# Editing a minibinder against a HicB-like antitoxin domain

A tryptophan, the only one in the target sequence, sat on a helix at the binding site among aliphatic, polar and acidic neighbours. The target was a HicB-like antitoxin domain-containing protein from the Terrabacteria group.

Target sequence: MEEADRKPLNYYLGLEYPFVVVAHPDGDYVISFPDLPGCMTQVESLAEVGPMAEEARNLWIETAYDHGIAIPPPSYPEEYSGKFNLRLPRSLHRSLAESAERNGVSLNQYVVMLLSRGDVQARMEHQMDRLEDKIDAIHERFPYHVTGVPTSS

Starting minibinder, 91 residues: MSDIVEELKEAAELLKEALREKDEKAITRILRLLEEAMKEVDPSGDKPELKQLLQQLIIKAGIILKSGGFDEAQVEMVEEAIDELEEYLDQ

This is the structural model for those sequences.
Amino acid sequence: MEEADRKPLNYYLGLEYPFVVVAHPDGDYVISFPDLPGCMTQVESLAEVGPMAEEARNLWIETAYDHGIAIPPPSYPEEYSGKFNLRLPRSLHRSLAESAERNGVSLNQYVVMLLSRGDVQARMEHQMDRLEDKIDAIHERFPYHVTGVPTSS
Amino acid sequence: MSDIVEELKEAAELLKEALREKDEKAITRILRLLEEAMKEVDPSGDKPELKQLLQQLIIKAGIILKSGGFDEAQVEMVEEAIDELEEYLDQ
Repeated sequence: MEEADRKPLNYYLGLEYPFVVVAHPDGDYVISFPDLPGCMTQVESLAEVGPMAEEARNLWIETAYDHGIAIPPPSYPEEYSGKFNLRLPRSLHRSLAESAERNGVSLNQYVVMLLSRGDVQARMEHQMDRLEDKIDAIHERFPYHVTGVPTSS
Repeated sequence: MSDIVEELKEAAELLKEALREKDEKAITRILRLLEEAMKEVDPSGDKPELKQLLQQLIIKAGIILKSGGFDEAQVEMVEEAIDELEEYLDQ
């Protein structure tokens, strides 16, 4: 049942699970994984959060796997490959292809550019209408954690 | 019903003792017993809370075995899971 329908261990070890970090009054940081019940650990410094979160997560997954216990999927979609299928009216397809040629880029590159511009504009309009301080606080703590433009991964 | 409940209560008490003594072999045997009990305790899905409590106990105690240490926080999590199981079994 569980064993017959489950993936190899490495499949689960490759899934991305969100985690929460809470500063404890005693000066420790508690890491927990909402999607992996009981998966928790403590560290004494923020520098240890990344490595220890990965260790705790792997240990939980390996243990559940060894004991035939179902491993829940993460809350996010499992992957964003950067690929998806898009169907266009024939006239739009031709127009985009001609525009890409005029700009010296592939059709794919041209479409990515247009989508990127539109997405940035929509997010900027949304941010201006909502609570900016929440996002600024996050960006101050994790400056490389910018939506849509990864800096180090 | 009462047979499986008594077996689970006995396993819970033995696990507390095995944790106190840091007896990895005893913990391994008890986890095997809990795994077998879990297969029998809820074949139709009538007792999802009991199955969940057993799964959590098995994972938490298994982490102690796999990590190779008896970290205080990990032991505390297992002890809390044992207490939750025992409380459920006493209702």

Every structure and change in binding described here was predicted, and none was measured.

In the starting model, the binder's third helix supplied most of the interface. Its Ile59 lay against that tryptophan, target Trp60, while its Ile58, Ile63 and Lys66 covered the surrounding surface. From the second helix, binder Leu31 and Glu35 reached target His67. Each candidate was made from, and compared with, the best design so far, called the reference. Edited positions always belong to the binder.

## 1. Positions 59 and 60

Arginine in place of Ile59, with methionine in place of Lys60, was inferior by the score. Ile59 had rested against target Trp60, Ala64 and Ile69, whereas Lys60 had only grazed target Gly38. The candidate could not be placed reliably. A charge probably suited that hydrophobic patch poorly, although the two edits were not separated.

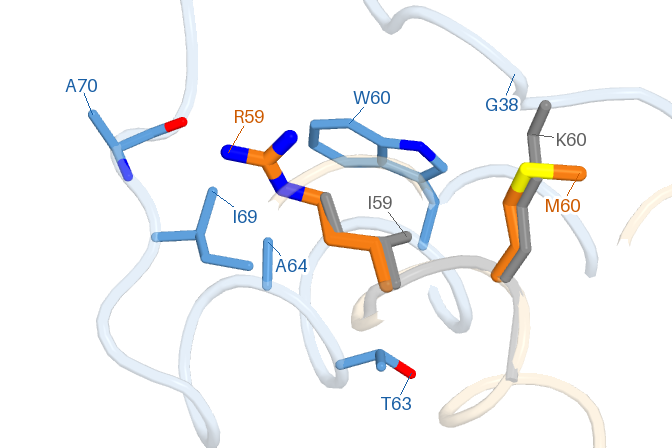
Arg59 and Met60 (orange) replacing isoleucine and lysine (gray), overlaid on the reference pose near target Gly38, Trp60, Ala64 and Ile69 (blue). The close-ups each come from a single predicted structure, whose polar contacts are dashed; the text goes by what most predictions agree on, which may be fewer bonds.

## 2. Positions 31 and 63

This candidate had glutamine in place of Leu31 and valine in place of Ile63, and the score rated it far inferior. Leu31 had touched target His67, and Ile63 had covered target Leu59 and Thr63. No dependable binding arrangement emerged. Both edits reduced hydrophobic surface, but neither could be blamed individually.

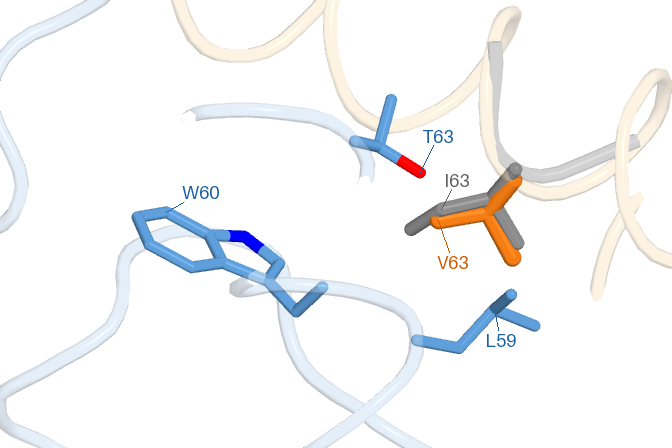
Valine in place of Ile63, with target Leu59, Trp60 and Thr63.

## 3. Positions 58 and 66

With threonine in place of Ile58 and arginine in place of Lys66, the design was far inferior by the score. Ile58 had leaned on target His67 and Ile69. Lys66 had lain along target Leu59 and Glu62 and formed a salt bridge with Asp66. The new complex was too uncertain to interpret. Since arginine kept the charge, its different shape or the polarity of threonine may have been responsible.

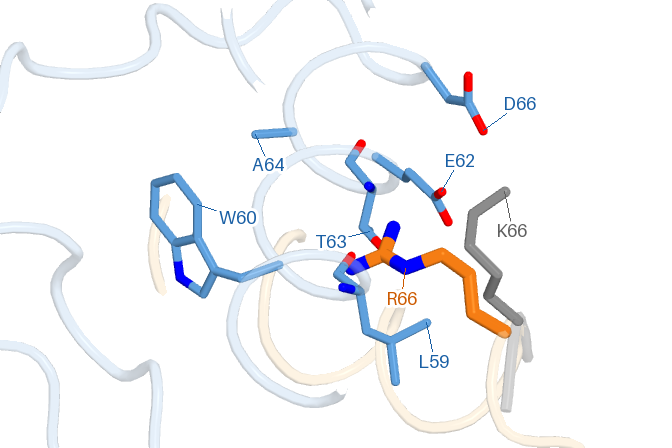
Arginine in place of Lys66, overlaid on the reference pose near target Leu59, Glu62 and Asp66.

## 4. Position 73

Leucine in place of Ala73 proved superior by the score. The alanine, on the fourth helix, had made no stable contact, while leucine reached Met40 and Thr41 on a target strand. Binder Gln74 also gained a hydrogen bond to the backbone of target Met40.

The longer hydrophobic side chain apparently gave the binder a second foothold, outweighing the lost contacts of binder Leu31 with target His67 and binder Ile63 with target Leu59. This candidate became the reference.

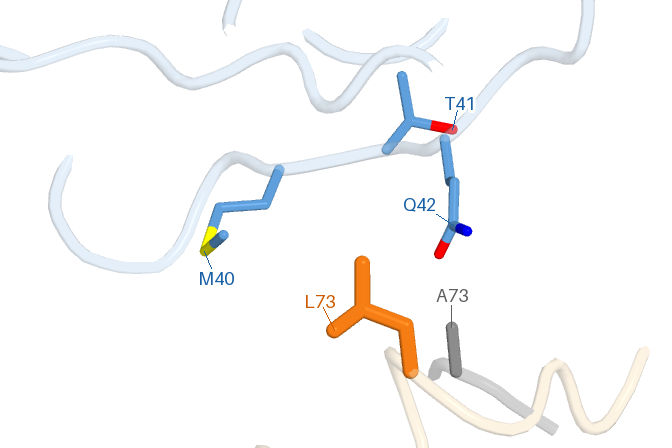
Leucine in place of Ala73, with target Met40, Thr41 and Gln42.

## 5. Positions 58 and 59

Serine in place of Ile58 and alanine in place of Ile59 gave a far inferior score. Between them, the isoleucines had covered target Trp60, Ala64, His67 and Ile69. The candidate had no trustworthy placement, plausibly because such short side chains could not fill the middle of the interface.

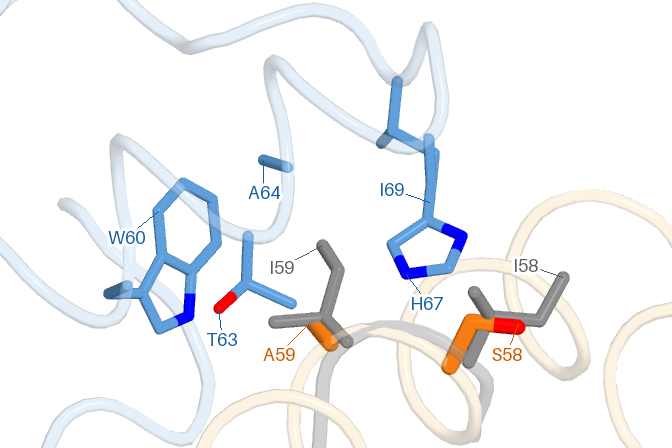
Ser58 and Ala59 replacing isoleucines, overlaid on the reference pose near target Trp60, Ala64, His67 and Ile69.

## 6. Positions 73 and 77

The next candidate, with serine in place of Leu73 and lysine in place of Met77, was far inferior by the score. Both original residues had contacted target Met40, and Leu73 had also met target Thr41. Neither replacement held a contact, and the binder sat differently. This suggested that the target's methionine favored nonpolar partners on the fourth helix.

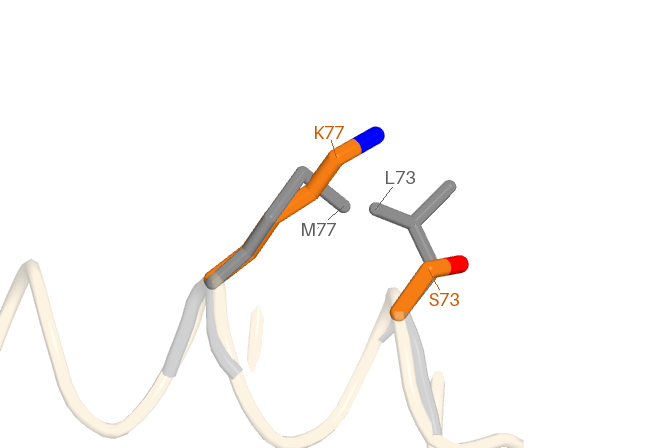
Ser73 and Lys77 replacing leucine and methionine, with the reference binder overlaid on the candidate's pose.

## 7. Positions 63 and 77

Valine in place of both Ile63 and Met77 made the design superior by the score. Ile63 had been touching target Trp60 and Thr63, whereas Val63 met target Leu59 and Thr63. Position 77 exchanged target Met40 for Gly38. Binder Lys66 gained contact with target Thr63, and binder Glu35 lost its packing against target His67.

Smaller side chains that remained hydrophobic may have let the helices settle more comfortably, though neither edit was tested alone. Both were carried forward.

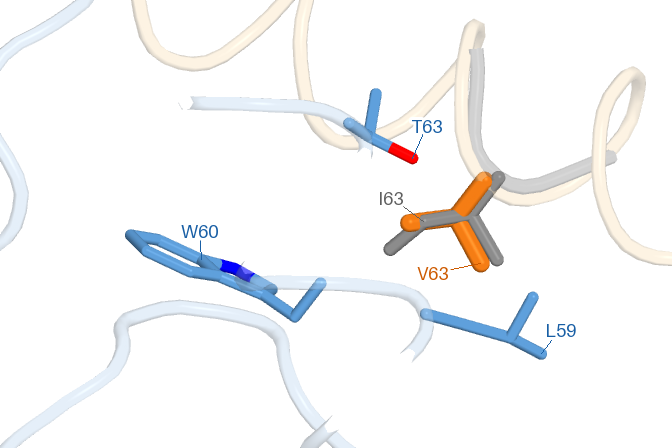
Valine in place of Ile63, beside target Leu59, Trp60 and Thr63.

## 8. Positions 66 and 72

Aspartate in place of Lys66, together with valine in place of Glu72, was far inferior by the score. Lys66 had contacted target Leu59, Glu62 and Thr63 and paired with Asp66, while binder Glu72 had no regular partner. Although no reliable complex was obtained, a likely explanation was that aspartate removed the salt bridge and brought negative charge to an acidic patch.

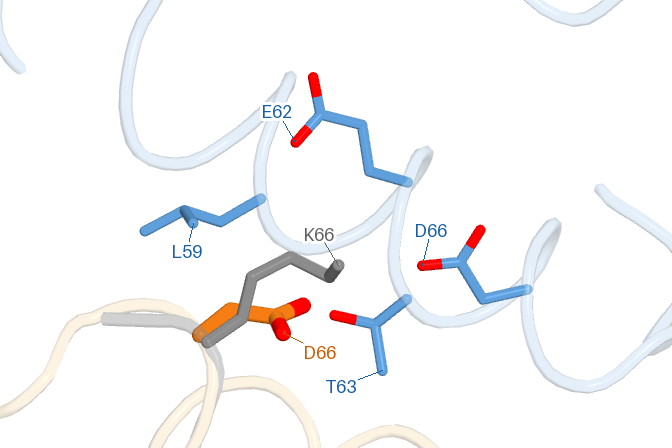
Aspartate in place of Lys66, overlaid on the reference pose near target Leu59, Glu62, Thr63 and Asp66.

## 9. Position 81

A single edit, methionine in place of Ala81, left the design far inferior by the score. The alanine, on the fourth helix, had no lasting target contact, and methionine only brushed target Gly38. The binder shifted, and its Leu73 lost target Thr41. Its Lys66 gained a salt bridge with target Glu62 but lost packing against that residue and Thr63. The added bulk may have disturbed how this particular reference was seated.

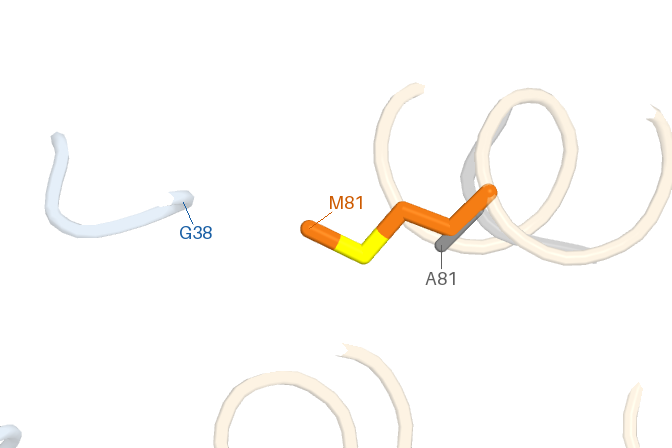
Methionine in place of Ala81 near target Gly38, with the reference binder overlaid on the candidate's pose.

## 10. Positions 60 and 73

Proline in place of Lys60 and phenylalanine in place of Leu73 scored about level with the reference. Proline rested on target Gly38, which lysine had only skimmed. Phenylalanine kept target Met40 and Thr41 and added Val30 and Gln42.

Binder Glu35, Met38 and Gln52 gained contacts, but binder Ile58 lost target His67 and Ile69, and binder Lys66 lost target Thr63. Gains and losses may have cancelled, and proline can also strain a helix. Neither edit was kept.

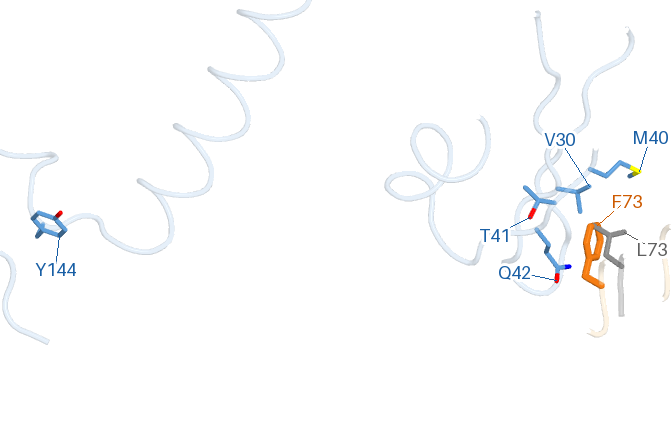
Phenylalanine in place of Leu73, with target Val30, Met40, Thr41 and Gln42.

## 11. Position 80

Serine in place of Glu80 left the score essentially unchanged. Neither side chain at this fourth-helix position engaged the target consistently, so the charge seemed dispensable. The reference stayed as it was.

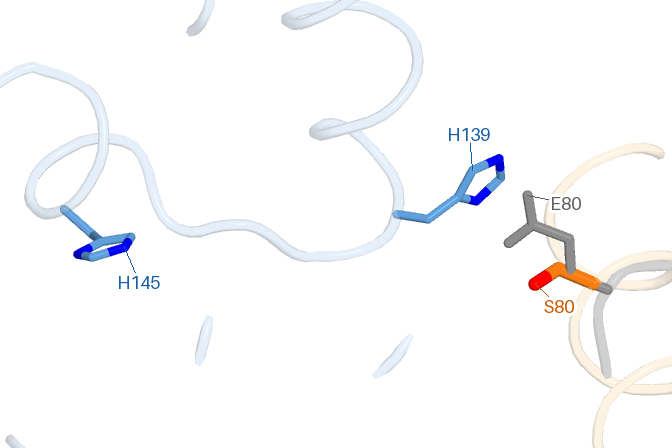
Serine in place of Glu80, with target His139 and His145.

## 12. Positions 60 and 76

With asparagine in place of Lys60 and methionine in place of Glu76, the candidate was superior by the score. Lysine had made only glancing contact with target Pro37 and Gly38. Asparagine lay against Gly38 and formed hydrogen bonds to the target's Pro37 backbone and Trp60. Its short amide, able both to donate and to accept, appeared well matched to this junction of loop and helix.

Met76 reached target Ile138, where glutamate had lacked a partner, and binder Ile59 added target Thr63. Either edit could have supplied the gain, and both entered the reference.

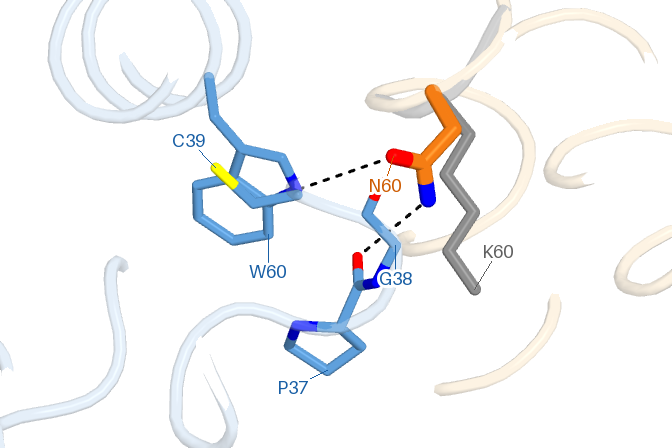
Asparagine in place of Lys60 near target Pro37, Gly38, Cys39 and Trp60, with the previous binder overlaid on the candidate's pose.

## 13. Position 9

Arginine in place of Lys9 made no appreciable difference to the score. This first-helix edit preserved the charge, and neither residue had a persistent target contact. It was not retained.

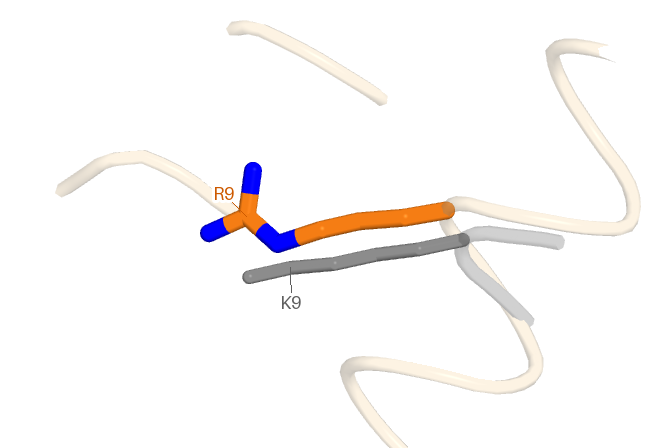
Arginine in place of Lys9, with no target residue near enough to show.

## 14. Positions 80 and 81

Serine in place of Glu80 plus methionine in place of Ala81 roughly tied with the reference by the score. Position 80 lost a faint contact with target Ala137, and Met81 lightly touched target Pro37 and Gly38, which alanine had not engaged.

The same methionine had been very costly in candidate 9, so its effect seemed to depend on the surrounding sequence. The contacts did not reveal why, and neither edit was adopted.

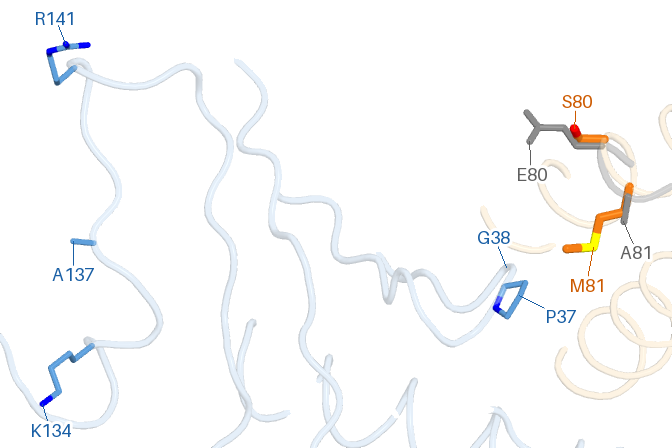
Ser80 and Met81 replacing glutamate and alanine, with target Pro37, Gly38, Lys134, Ala137 and Arg141.

## 15. Positions 63 and 66

Putting serine in place of Val63 and tyrosine in place of Lys66 produced a far inferior score. Both original residues had pressed against target Leu59 and Thr63, and lysine had supplied the salt bridge to target Asp66. The candidate's position on the target was unresolved. Loss of hydrophobic surface, loss of charge or the bulky ring could each have contributed.

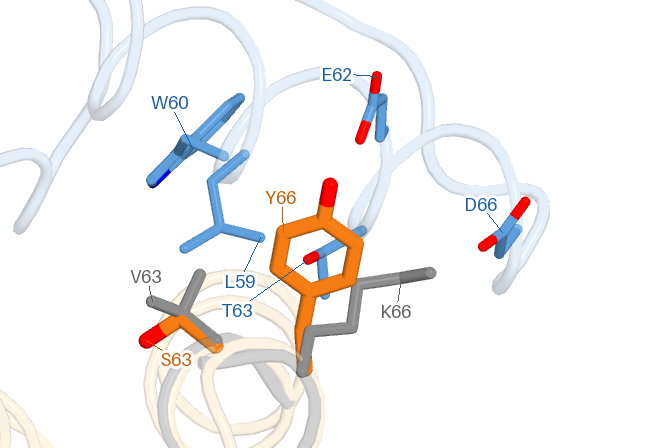
Ser63 and Tyr66 replacing valine and lysine, overlaid on the reference pose near target Leu59, Glu62, Thr63 and Asp66.

## 16. Positions 59 and 79

Leucine in place of Ile59, with aspartate in place of Glu79, was far inferior by the score. Leucine retained target Trp60, Thr63 and Ala64 but lost Ile69. Next door, binder Asn60 lost its hydrogen bond to target Pro37 and its contact with Gly38.

Position 79 had no stable contact before or after, making leucine the likelier cause. It matches isoleucine in size but branches one carbon farther out, which suggested that shape mattered here.

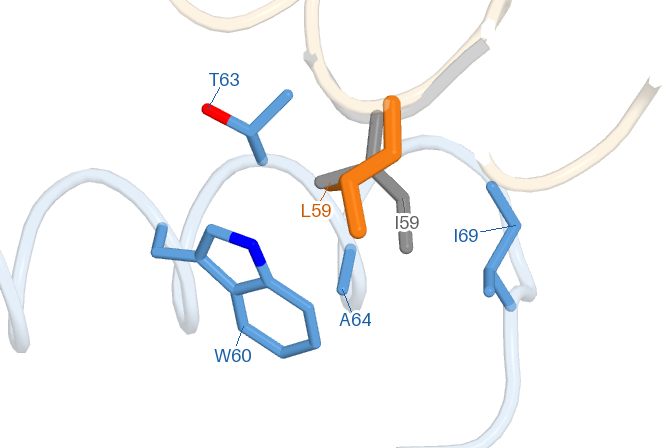
Leucine in place of Ile59, with target Trp60, Thr63, Ala64 and Ile69.

## 17. Positions 47 and 55

Aspartate in place of Lys47 and glutamate in place of Gln55 were on a par with the reference by the score. Loop position 47 held no target contact with either charge. Glu55 lay against target Ile69 as glutamine had, presumably because their shapes are similar. The reference was retained.

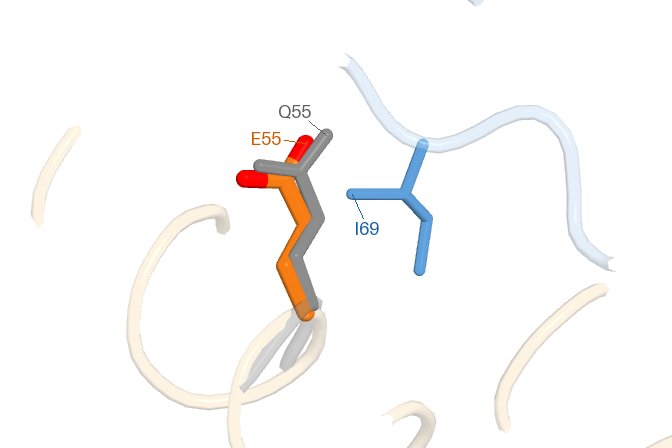
Glutamate in place of Gln55, with target Ile69.

## 18. Positions 42 and 55

Lysine in place of Asp42, again with glutamate in place of Gln55, scored about the same as the reference. Neither residue at loop position 42 engaged the target, and position 55 kept target Ile69. Binder Lys66 lost target Thr63 without evident net cost. These edits were not carried forward.

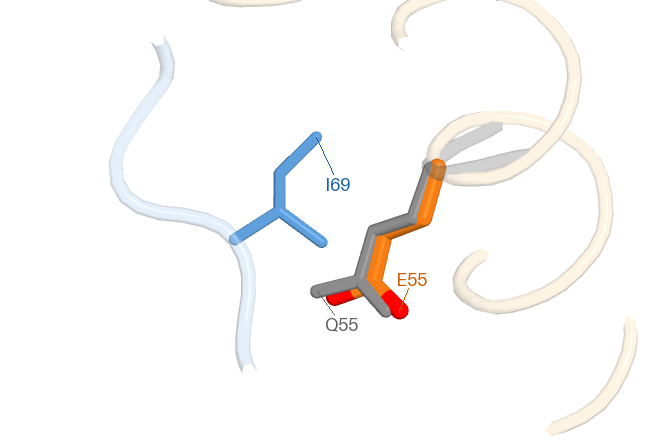
Glutamate in place of Gln55, beside target Ile69.

## What the predictions favored

The best design was candidate 12, far superior to the start by the score. It carried Asn60, Val63, Leu73, Met76 and Val77, and its interface was predicted with confidence.

Final sequence: MSDIVEELKEAAELLKEALREKDEKAITRILRLLEEAMKEVDPSGDKPELKQLLQQLIINAGVILKSGGFDELQVMVVEEAIDELEEYLDQ

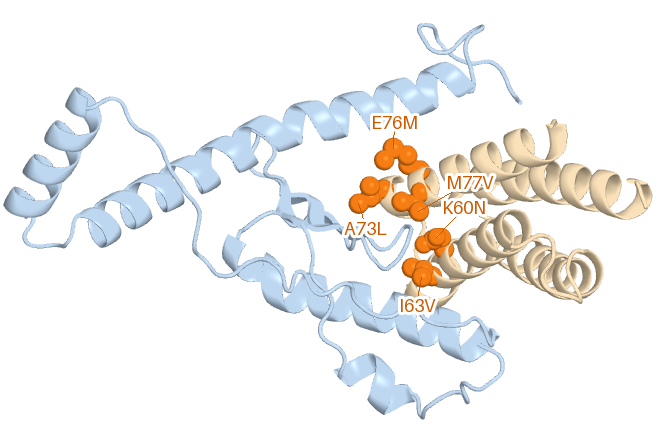
The whole final complex, with the target pale blue, the binder pale orange and side chains that differ from the start as orange spheres.

On the binder's third helix, the predictions favored a closely fitted hydrophobic centre: Ile58 against target His67 and Ile69, Ile59 against target Trp60 and its neighbours, and a compact Val63 against target Leu59 and Thr63. Polar partners flanked it, with binder Asn60 bonding to the target's Pro37 backbone and Trp60, binder Lys66 pairing with target Asp66, and second-helix Glu35 bonding to target His67.

On the fourth helix, they favored a sizeable nonpolar residue at 73 over target Met40 and Thr41, supported by a hydrogen bond from binder Gln74 to the target backbone. Binder Val77 against target Gly38 and Met40, and binder Met76 against target Ile138, extended that surface.

The predictions disfavored candidates with small polar residues at 58, 63 or 73, lysine at 77, or any tested replacement of Ile59 or Lys66, although all of this evidence came from paired edits. Bulk at 81 was risky depending on context, while the edits at 9, 42, 47, 55 and 80 offered no gain in predicted binding.